Side-chain changes in a minibinder against a DUF222 protein

The target, a DUF222 domain-containing protein from Actinomycetota, or possibly one domain of it: MASNELLGHYLNDHLAGSVTGLNLAEQIETENAGTPLGQSMGELVADIGADKATLEHLMEQLGVDKSSVKQTSGWVAEKLSRLRFNDRVTGSEALSRLMEMEMLSVGIEGKLGLWRALQAVAGSGAHPGQLGKGGQPGDVVDLDRLIHRAQDQLEKLESHRLEAAIAAFEER

The starting binder, 68 residues long: QPSPYAIYFALFLLLLFDDDDDNNDNANAVVRFFARAFSAVLSRHGDDDGIDFIRFFMDSFKKKKKKK

The predicted pose of the binder on its target:
């Protein structure tokens, strides 16, 4: 029986990252409540949350223990509530918001890398019983779709990031 | 020309490794994820200075923890 211990560690690192990305997206949404940006961030939050649930479901199907997720969620939320970009670091609240979006973008890039890594492993046929079945009816994970979702999320976030840059640097 | 984003990332990591040693496994997983993701982005853009900054910061951060 082949060991999945390294894959399990890899997936758990990405799950911790997805918890952090989700909480960061939620923080941006809350900070912009009542604006079109806040509404659009809410949609991004929903998409990121769905992808996190997909990762959790995949880990369940692979028998990878994810029992530490609740502790990570609470810990991350507390840290993010303390980690406010302040005027001394960035020079403005608007610039701090731009940097929050940049950090979230890095997180989504990591998720894209996850899906691509899993797709490569699935295509190789190297893992018995887990990733040797791509595109079959009843498969839990459609990696092509997940890759396109992550690319779309990056594109939407880039649009918001550029709008935030305009707002942060506009003339007085 | 140091990027404010490098400073922002360093502050984020310093917060994660503050005085909360009881939860190190969760913090370590988050730090590993973002260090990996950030390095991959910088490597795609050929930003060796940004990658060297991440290495230097992580080495300094480990030294600070080890001192206690």
């Amino acid at each position: 029986m082949a060991s999945n211990e390294l894959l399990g560690h890899y997936l758990n690192d990405h799950l911790a990252g997805s918890v952090t990305g989700l909480n960061l997206a939620e923080q941006i949404e809350t900070e912009n409540a009542g604006t079109p940006l806040g509404q659009s961030m809410g949609e991004l939050v929903a998409d990121i949350g769905a992808d996190k649930a997909t990762l959790e479901h995949l880990m369940e199907q692979l028998g990878v223990d994810k029992s530490s997720v609740k502790q990570t969620s609470g810990w991350v939320a507390e840290k993010l509530s303390r980690l406010r970009f302040n005027d001394r670091v960035t020079g403005s609240e608007a610039l701090s918001r731009l940097m929050e979006m940049e950090m979230l973008s890095v997180g989504i890039e990591g998720k894209l890398g996850l899906w691509r890594a899993l797709q490569a492993v699935a295509g190789s046929g190297a893992h018995p019983g887990q990733l040797g079945k791509g595109g079959q009816p009843g498969d839990v994970v459609d990696l092509d779709r997940l890759i396109h979702r992550a690319q779309d999320q990056l594109e939407k976030l880039e649009s918001h990031r550029l709008e935030a840059a305009i707002a942060a640097f506009e003339e007085r | 020309q140091p990027s404010p984003y490098a400073i922002y990332f360093a502050l984020f990591l310093l917060l994660l490794f503050d005085d909360d040693d009881d939860n190190n496994d969760n913090a370590n997983a988050v730090v590993r994820f973002f260090a990996r993701a950030f390095s991959a982005v910088l490597s795609r853009h050929g930003d060796d200075d940004g990658i060297d900054f991440i290495r230097f910061f992580m080495d300094s951060f480990k030294k600070k923890k080890k001192k206690k």

The site is helical. Binder helix 1 lies against target K79, L83, M99 and M103. Binder helix 2 covers target W75, A16, T20, V106 and several glycines, and its arginines pair with target D13 and E109. All structures and effects described here are computed, and none has been confirmed by experiment.

1. Problem: How does Y5->T/D18->A/N23->P/K65->M compare with the starting binder?

Solution: The mutant is predicted to be neutral and is set aside. In helix 1, T5 hydrogen-bonds to target E102, which tyrosine only grazed. In the loop, A18 gives up slight contact with target K79 and R82, while binder D19 gains a salt bridge to R82. Positions 23 and 65 make no steady contact.

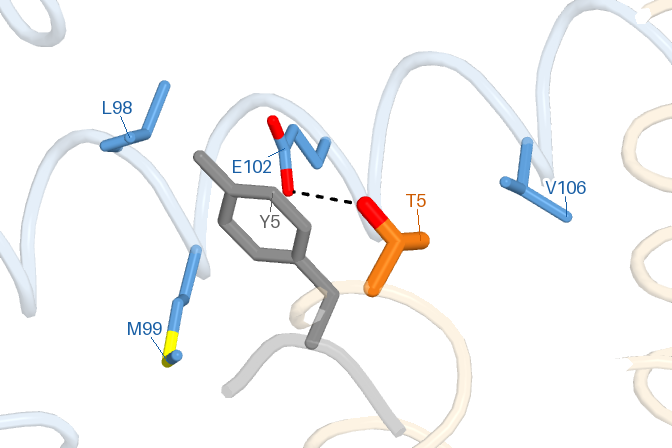
Y5->T near target M99, E102 and V106, with the old side chain gray, the new one orange and target residues blue. Here and below, any dashes link polar atoms that lie close in one sampled model; only those that persist from model to model count as bonds in the text.

2. Problem: What does Y8->L/A29->S/A40->R/V41->I do?

Solution: Predicted affinity is higher, and this becomes the best design so far. L8 trades target M99 for E102 and keeps M103. Along helix 2, S29 adds a hydroxyl that hydrogen-bonds to target D13. R40 reaches the backbone of target E109 and lies against G113, where alanine made no steady contact, though it nears the like-charged target R116. The larger I41 touches target V106 as well as E109. Any of these could contribute.

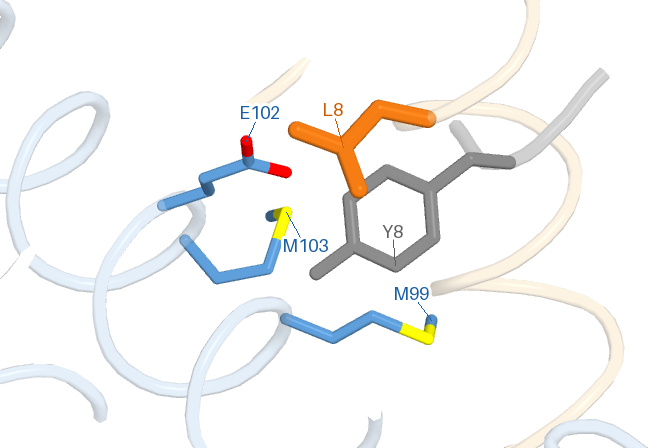
Y8->L beside target M99, E102 and M103, with the old binder laid onto the new pose.

3. Problem: How does A27->V/F38->A, both in helix 2, fare?

Solution: It is a poorer predicted binder and is dropped. V27 rests on target W75 just as alanine did. The F38 ring covered target M103 and V106, whereas A38 hardly reaches V106, and binder N26 also loses target Q71. Lost hydrophobic packing is a plausible cause.

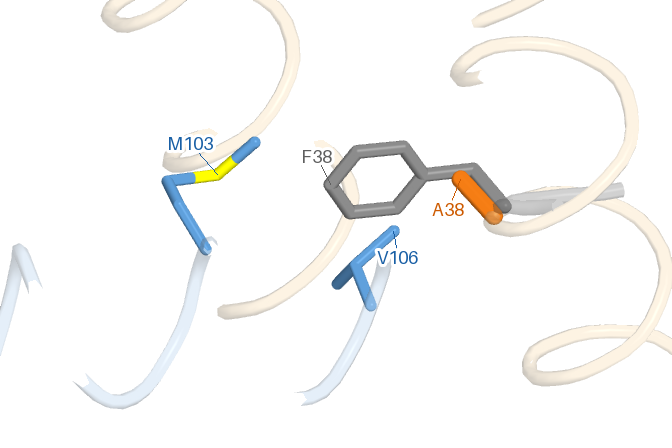
F38->A beside target M103 and V106.

4. Problem: What follows from L8->F alone?

Solution: This change is expected to reduce affinity, so leucine stays. The ring settles on target M99 instead of E102 and M103, and binder N26 loses its hydrogen bond to the backbone of target Q71. Leucine seems to fit this part of helix 1 better in the present design.

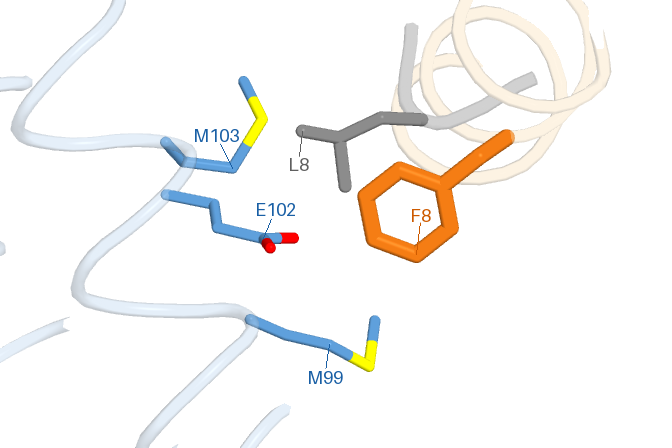
L8->F beside target M99, E102 and M103.

5. Problem: What is the effect of F12->I/F34->M/F38->Y/R40->W?

Solution: Predicted affinity is far lower, and the mutant is rejected. It has no reliable pose, so only the old contacts can guide us. All three phenylalanines touched target M103, F34 and F38 also covered V106, and R40 bonded to the backbone of target E109. Reshaping so much of the hydrophobic contact may be the trouble, but no single change can be blamed.

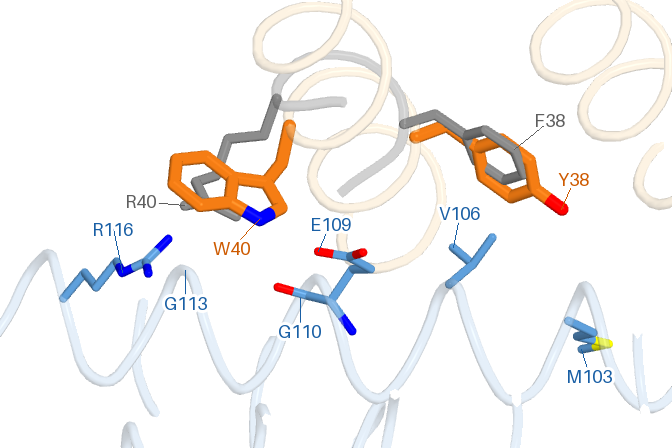
R40->W and F38->Y near target M103, V106, E109 and R116.

6. Problem: What does A27->V do by itself?

Solution: It is predicted to be neutral, and alanine stays. Either small hydrophobic residue sits against target W75. Binder N26 again loses its hydrogen bond to target Q71, here without evident cost. This points to F38->A as the likely source of the loss in mutant 3.

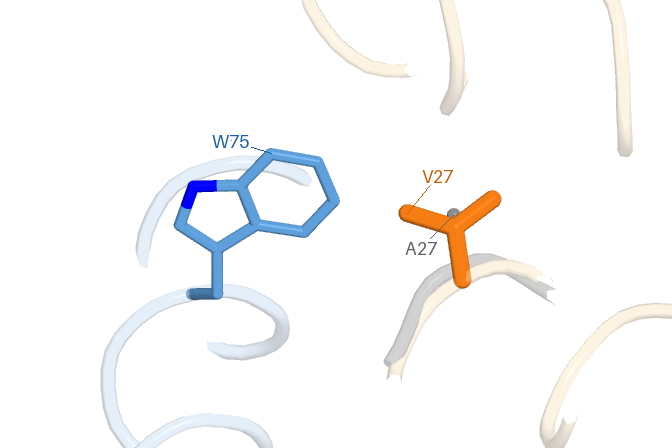
A27->V against target W75.

7. Problem: And F38->D?

Solution: This is a far poorer predicted binder, with no dependable pose, and is discarded. A short, charged side chain replaces the ring that covered target M103 and V106. Aspartate probably combines the lost packing seen with alanine and the cost of putting a charge against a nonpolar surface.

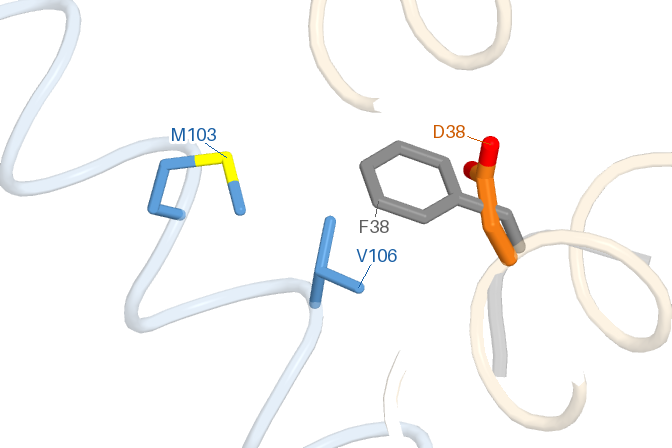
F38->D beside target M103 and V106.

8. Problem: How does F12->W/N26->D/F33->Y/I41->L compare with the best design so far?

Solution: It is expected to reduce affinity sharply and is not kept. No trustworthy pose emerges. F33 lay against target H14, G17, G107 and G110, where an added hydroxyl may lack room. The other changes enlarge the residue on target M103, put a charge by Q71 and T72, and alter the branching against V106. Their effects cannot be separated.

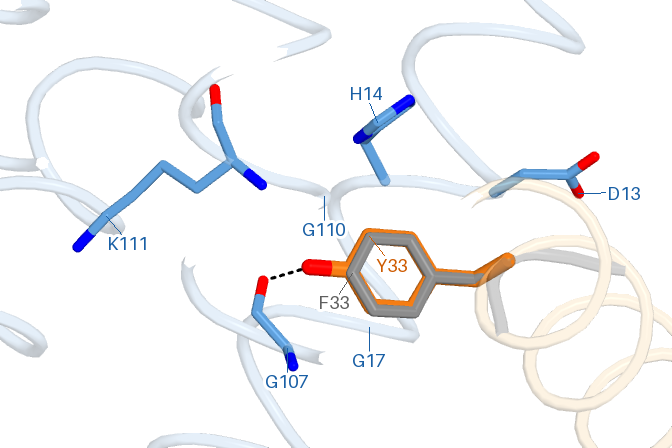
F33->Y among target H14, G17, G107 and G110.

9. Problem: What happens with F12->I/L14->K/N26->I/R55->N?

Solution: The set is predicted to be beneficial and is carried forward. I26 exchanges hydrogen bonds with target Q71 and T72 for packing against both and against W75, whose ring suits a hydrophobic partner. I12 keeps target M103, although binder L8 and F38 lose it. Binder R40 gains a salt bridge to target E109, and positions 14 and 55 stay off the interface. Credit cannot be assigned, but F12->I alone is unlikely to explain mutant 5.

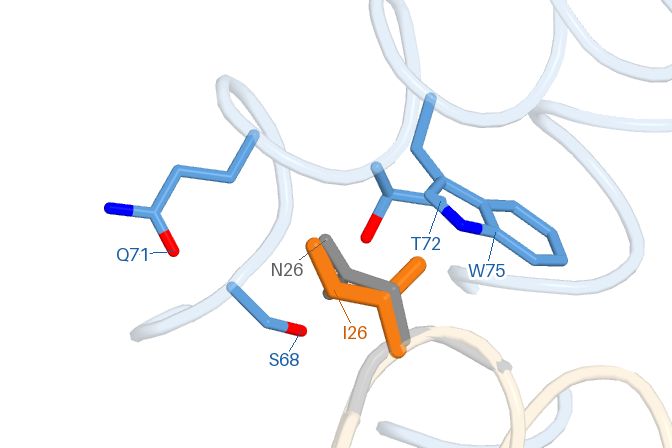
N26->I beside target Q71, T72 and W75.

10. Problem: Where does L8->F/L11->I/N24->W/R36->S leave the design?

Solution: Predicted affinity is about the same, so the changes are not adopted. F8 again moves to target M99, while I11 and W24 make no steady contact. S36 loses arginine's packing on target Y10 and its salt bridge to D13. Helix 1 rearranges its contacts, with binder Y5 bonding to target E102 and F9 reaching V106. Such gains may offset the losses, or the R36 bridge may be dispensable.

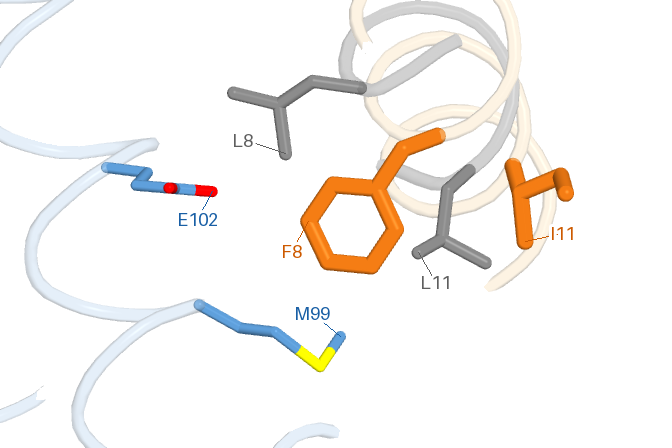
L8->F and L11->I near target M99 and E102.

11. Problem: What comes of R32->F/F34->S/R36->A/F38->S in helix 2?

Solution: The combination is predicted to be strongly deleterious and is dropped, with no reliable pose to inspect. It removes the arginines that paired with target D13 and swaps the rings over T20, M103 and V106 for small polar groups. Both charge pairing and hydrophobic burial are probably lost.

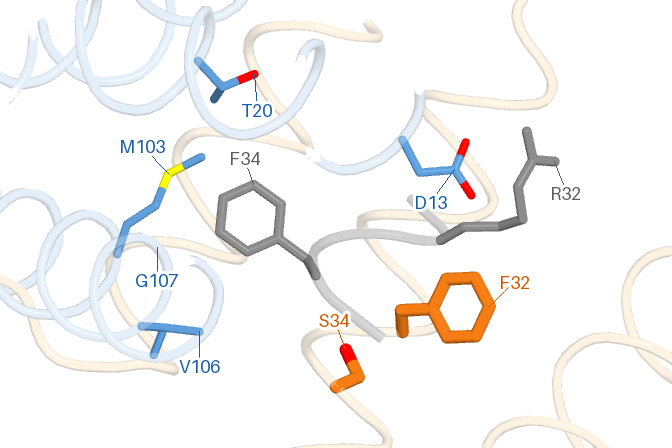
F34->S and R32->F near target D13, T20, M103 and V106, with the mutant laid onto the earlier design's pose.

12. Problem: How does K62->R, in helix 3, affect the design?

Solution: It is expected to leave affinity unchanged, and lysine stays. The positive charge is preserved, and neither side chain steadily touches the target. Binder I26 picks up target S68 without apparent benefit.

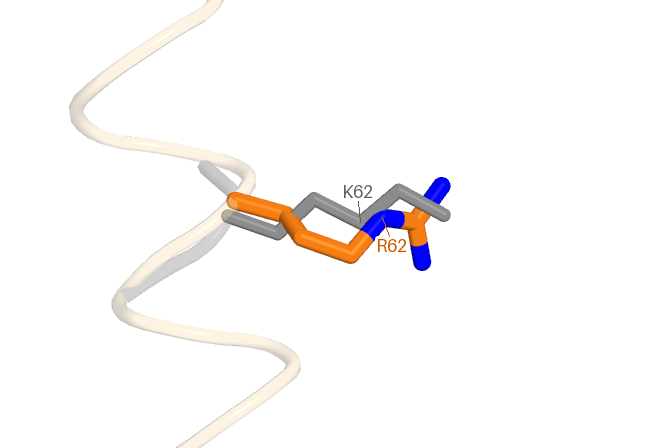
K62->R, with no target residue close enough to be drawn.

13. Problem: What about F17->T, in helix 1?

Solution: This change is expected to enhance affinity and joins the best design so far. Neither residue makes steady contact with the target, but binder L15 gains target R82 and binder L16 gains W75. The effect seems indirect: removing the bulky ring may let its neighbours settle closer.

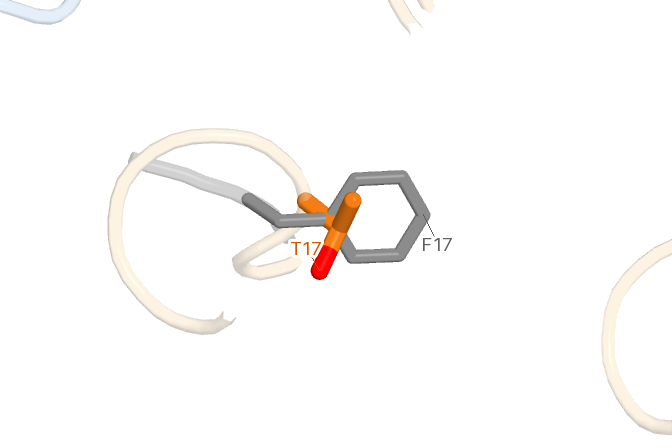
F17->T, with no target residue close enough to be drawn.

14. Problem: How does N23->P/F53->H fare?

Solution: It is a better predicted binder, and both changes are kept. Neither loop position 23 nor position 53 in helix 3 steadily touches the target, before or after, so the contacts do not explain the result. Proline might stiffen the loop, but it was also part of the neutral mutant 1.

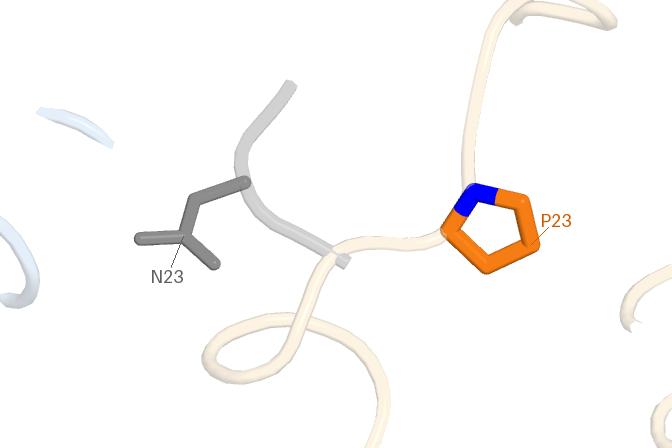
N23->P, with the old binder laid onto the new pose and no target residue close enough to be drawn.

15. Problem: What is the result of L11->F/K67->A?

Solution: The pair is predicted to be neutral and is left behind. L11 only brushed target M99, whereas F11 reaches L83, V89 and M99. Position 67 remains off the interface. Added hydrophobic contact does not always improve the prediction.

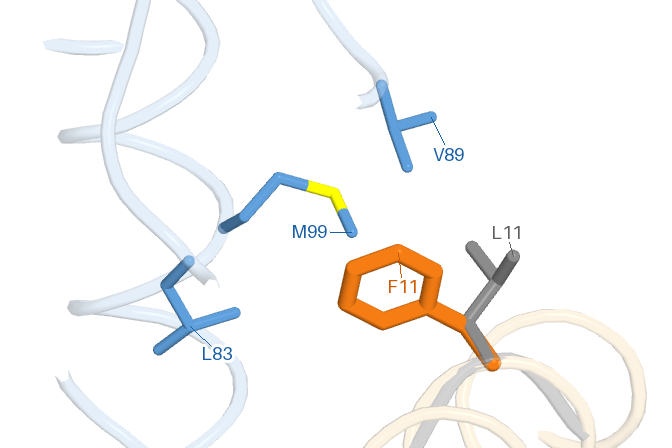
L11->F beside target L83, V89 and M99.

16. Problem: What does A37->I do in helix 2?

Solution: Predicted affinity is much lower, so alanine is retained. I37 presses on target V106 and G110, which alanine touched lightly, while binder R40 loses target G113 and binder I41 loses E109. The branched side chain probably acts as a wedge, holding this stretch of helix away from the target.

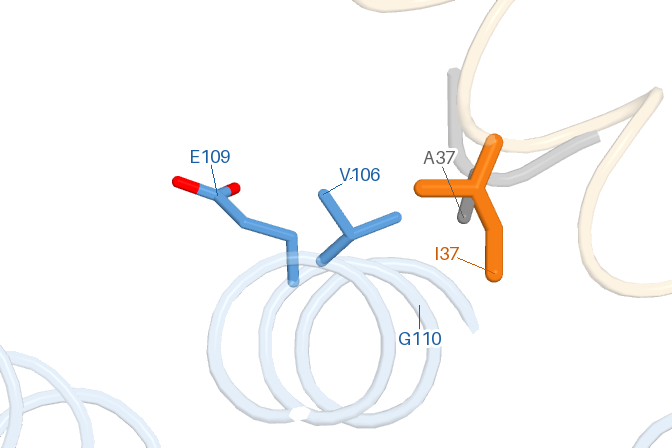
A37->I against target V106, E109 and G110.

17. Problem: How does I12->Q/L15->N/D19->H/I41->P compare?

Solution: It is a much poorer predicted binder, lacks a credible pose and is rejected. Polar amides replace I12, which lay on target M103, and L15, which spanned K79, R82, L83 and M103. Proline may disturb helix 2 where I41 met target V106 and E109, while D19 only grazed target K79. Several causes are possible.

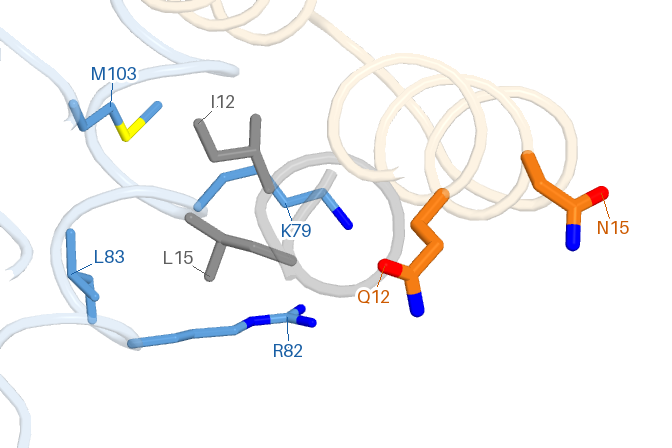
L15->N and I12->Q near target K79, R82, L83 and M103, with the mutant laid onto the earlier design's pose.

18. Problem: What follows from F33->P?

Solution: It is predicted to be severely deleterious, and phenylalanine stays. P33 touches target D13 and H14 but leaves G17, G107 and G110. Binder S29 and R36 also lose packing on target D13. Glycines have no side chain and leave room for a flat ring; proline probably fails to fill that space and may also distort helix 2.

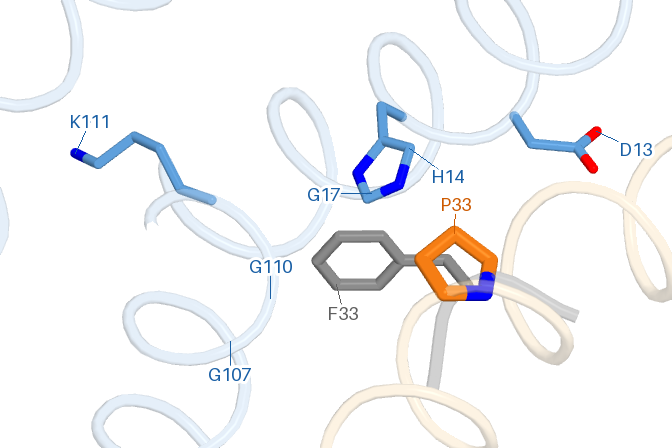
F33->P among target D13, H14, G17, G107 and G110.

19. Problem: What is the effect of V30->Y/R32->Q/F34->Q/R40->Q?

Solution: These changes are expected to reduce affinity greatly and are not kept. Y30 shifts from target A16 to T20. Q32 and Q40 cannot form the salt bridges to target D13 and E109, though Q40 bonds to the E109 backbone. Q34 scarcely reaches target M103 and V106, which the ring covered. Weaker packing and lost charge pairs may both contribute.

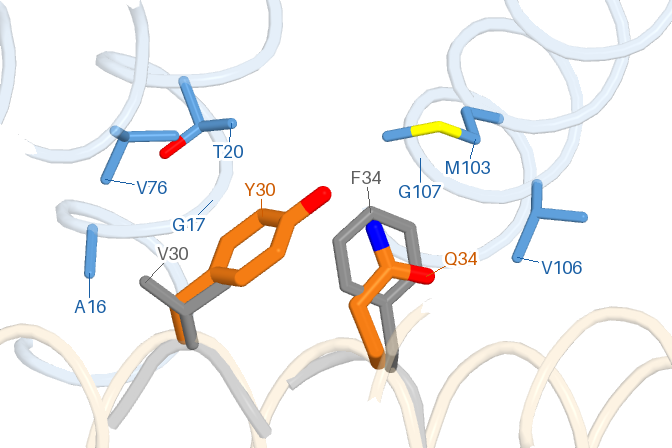
V30->Y and F34->Q near target A16, T20, M103 and V106.

The best design overall is mutant 14, which carries the changes of mutants 2, 9, 13 and 14 and is a far better predicted binder than the start, with a confidently modelled interface: QPSPYAILFALILKLLTDDDDDPNDIANSVVRFFARAFSRILSRHGDDDGIDHINFFMDSFKKKKKKK

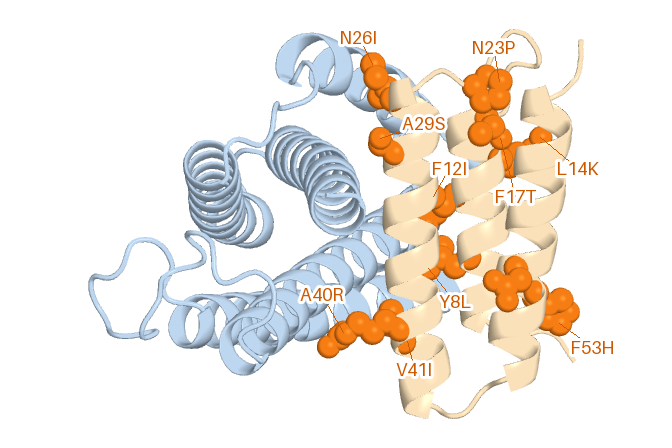
The final complex, with the target pale blue, the binder pale orange and side chains that differ from the start shown as orange spheres.

What does this target want from a binder? The predictions favor a hydrophobic centre on helix 2: F33 against the target's glycines, F34 over target T20, M103 and V106, F38 on V106, and a small A37 that leaves room for close approach. The evidence is most direct at 33, 37 and 38, since F34 changed only alongside other residues. The favored design surrounds this centre with aliphatic side chains: L8 and I12 near target M99 and M103, L15 by L83, L16 and I26 by W75, and I41 on V106.

The predictions also favor partners for the target's acids, with S29 and R32 at target D13 and R40 and R44 at E109, while R36 appears more negotiable. They disfavor bulk at 37, proline at 33, a small or charged residue at 38, and sets of changes that make the hydrophobic contacts polar. Positions off the interface can matter too, as the preference for threonine over phenylalanine at 17 shows.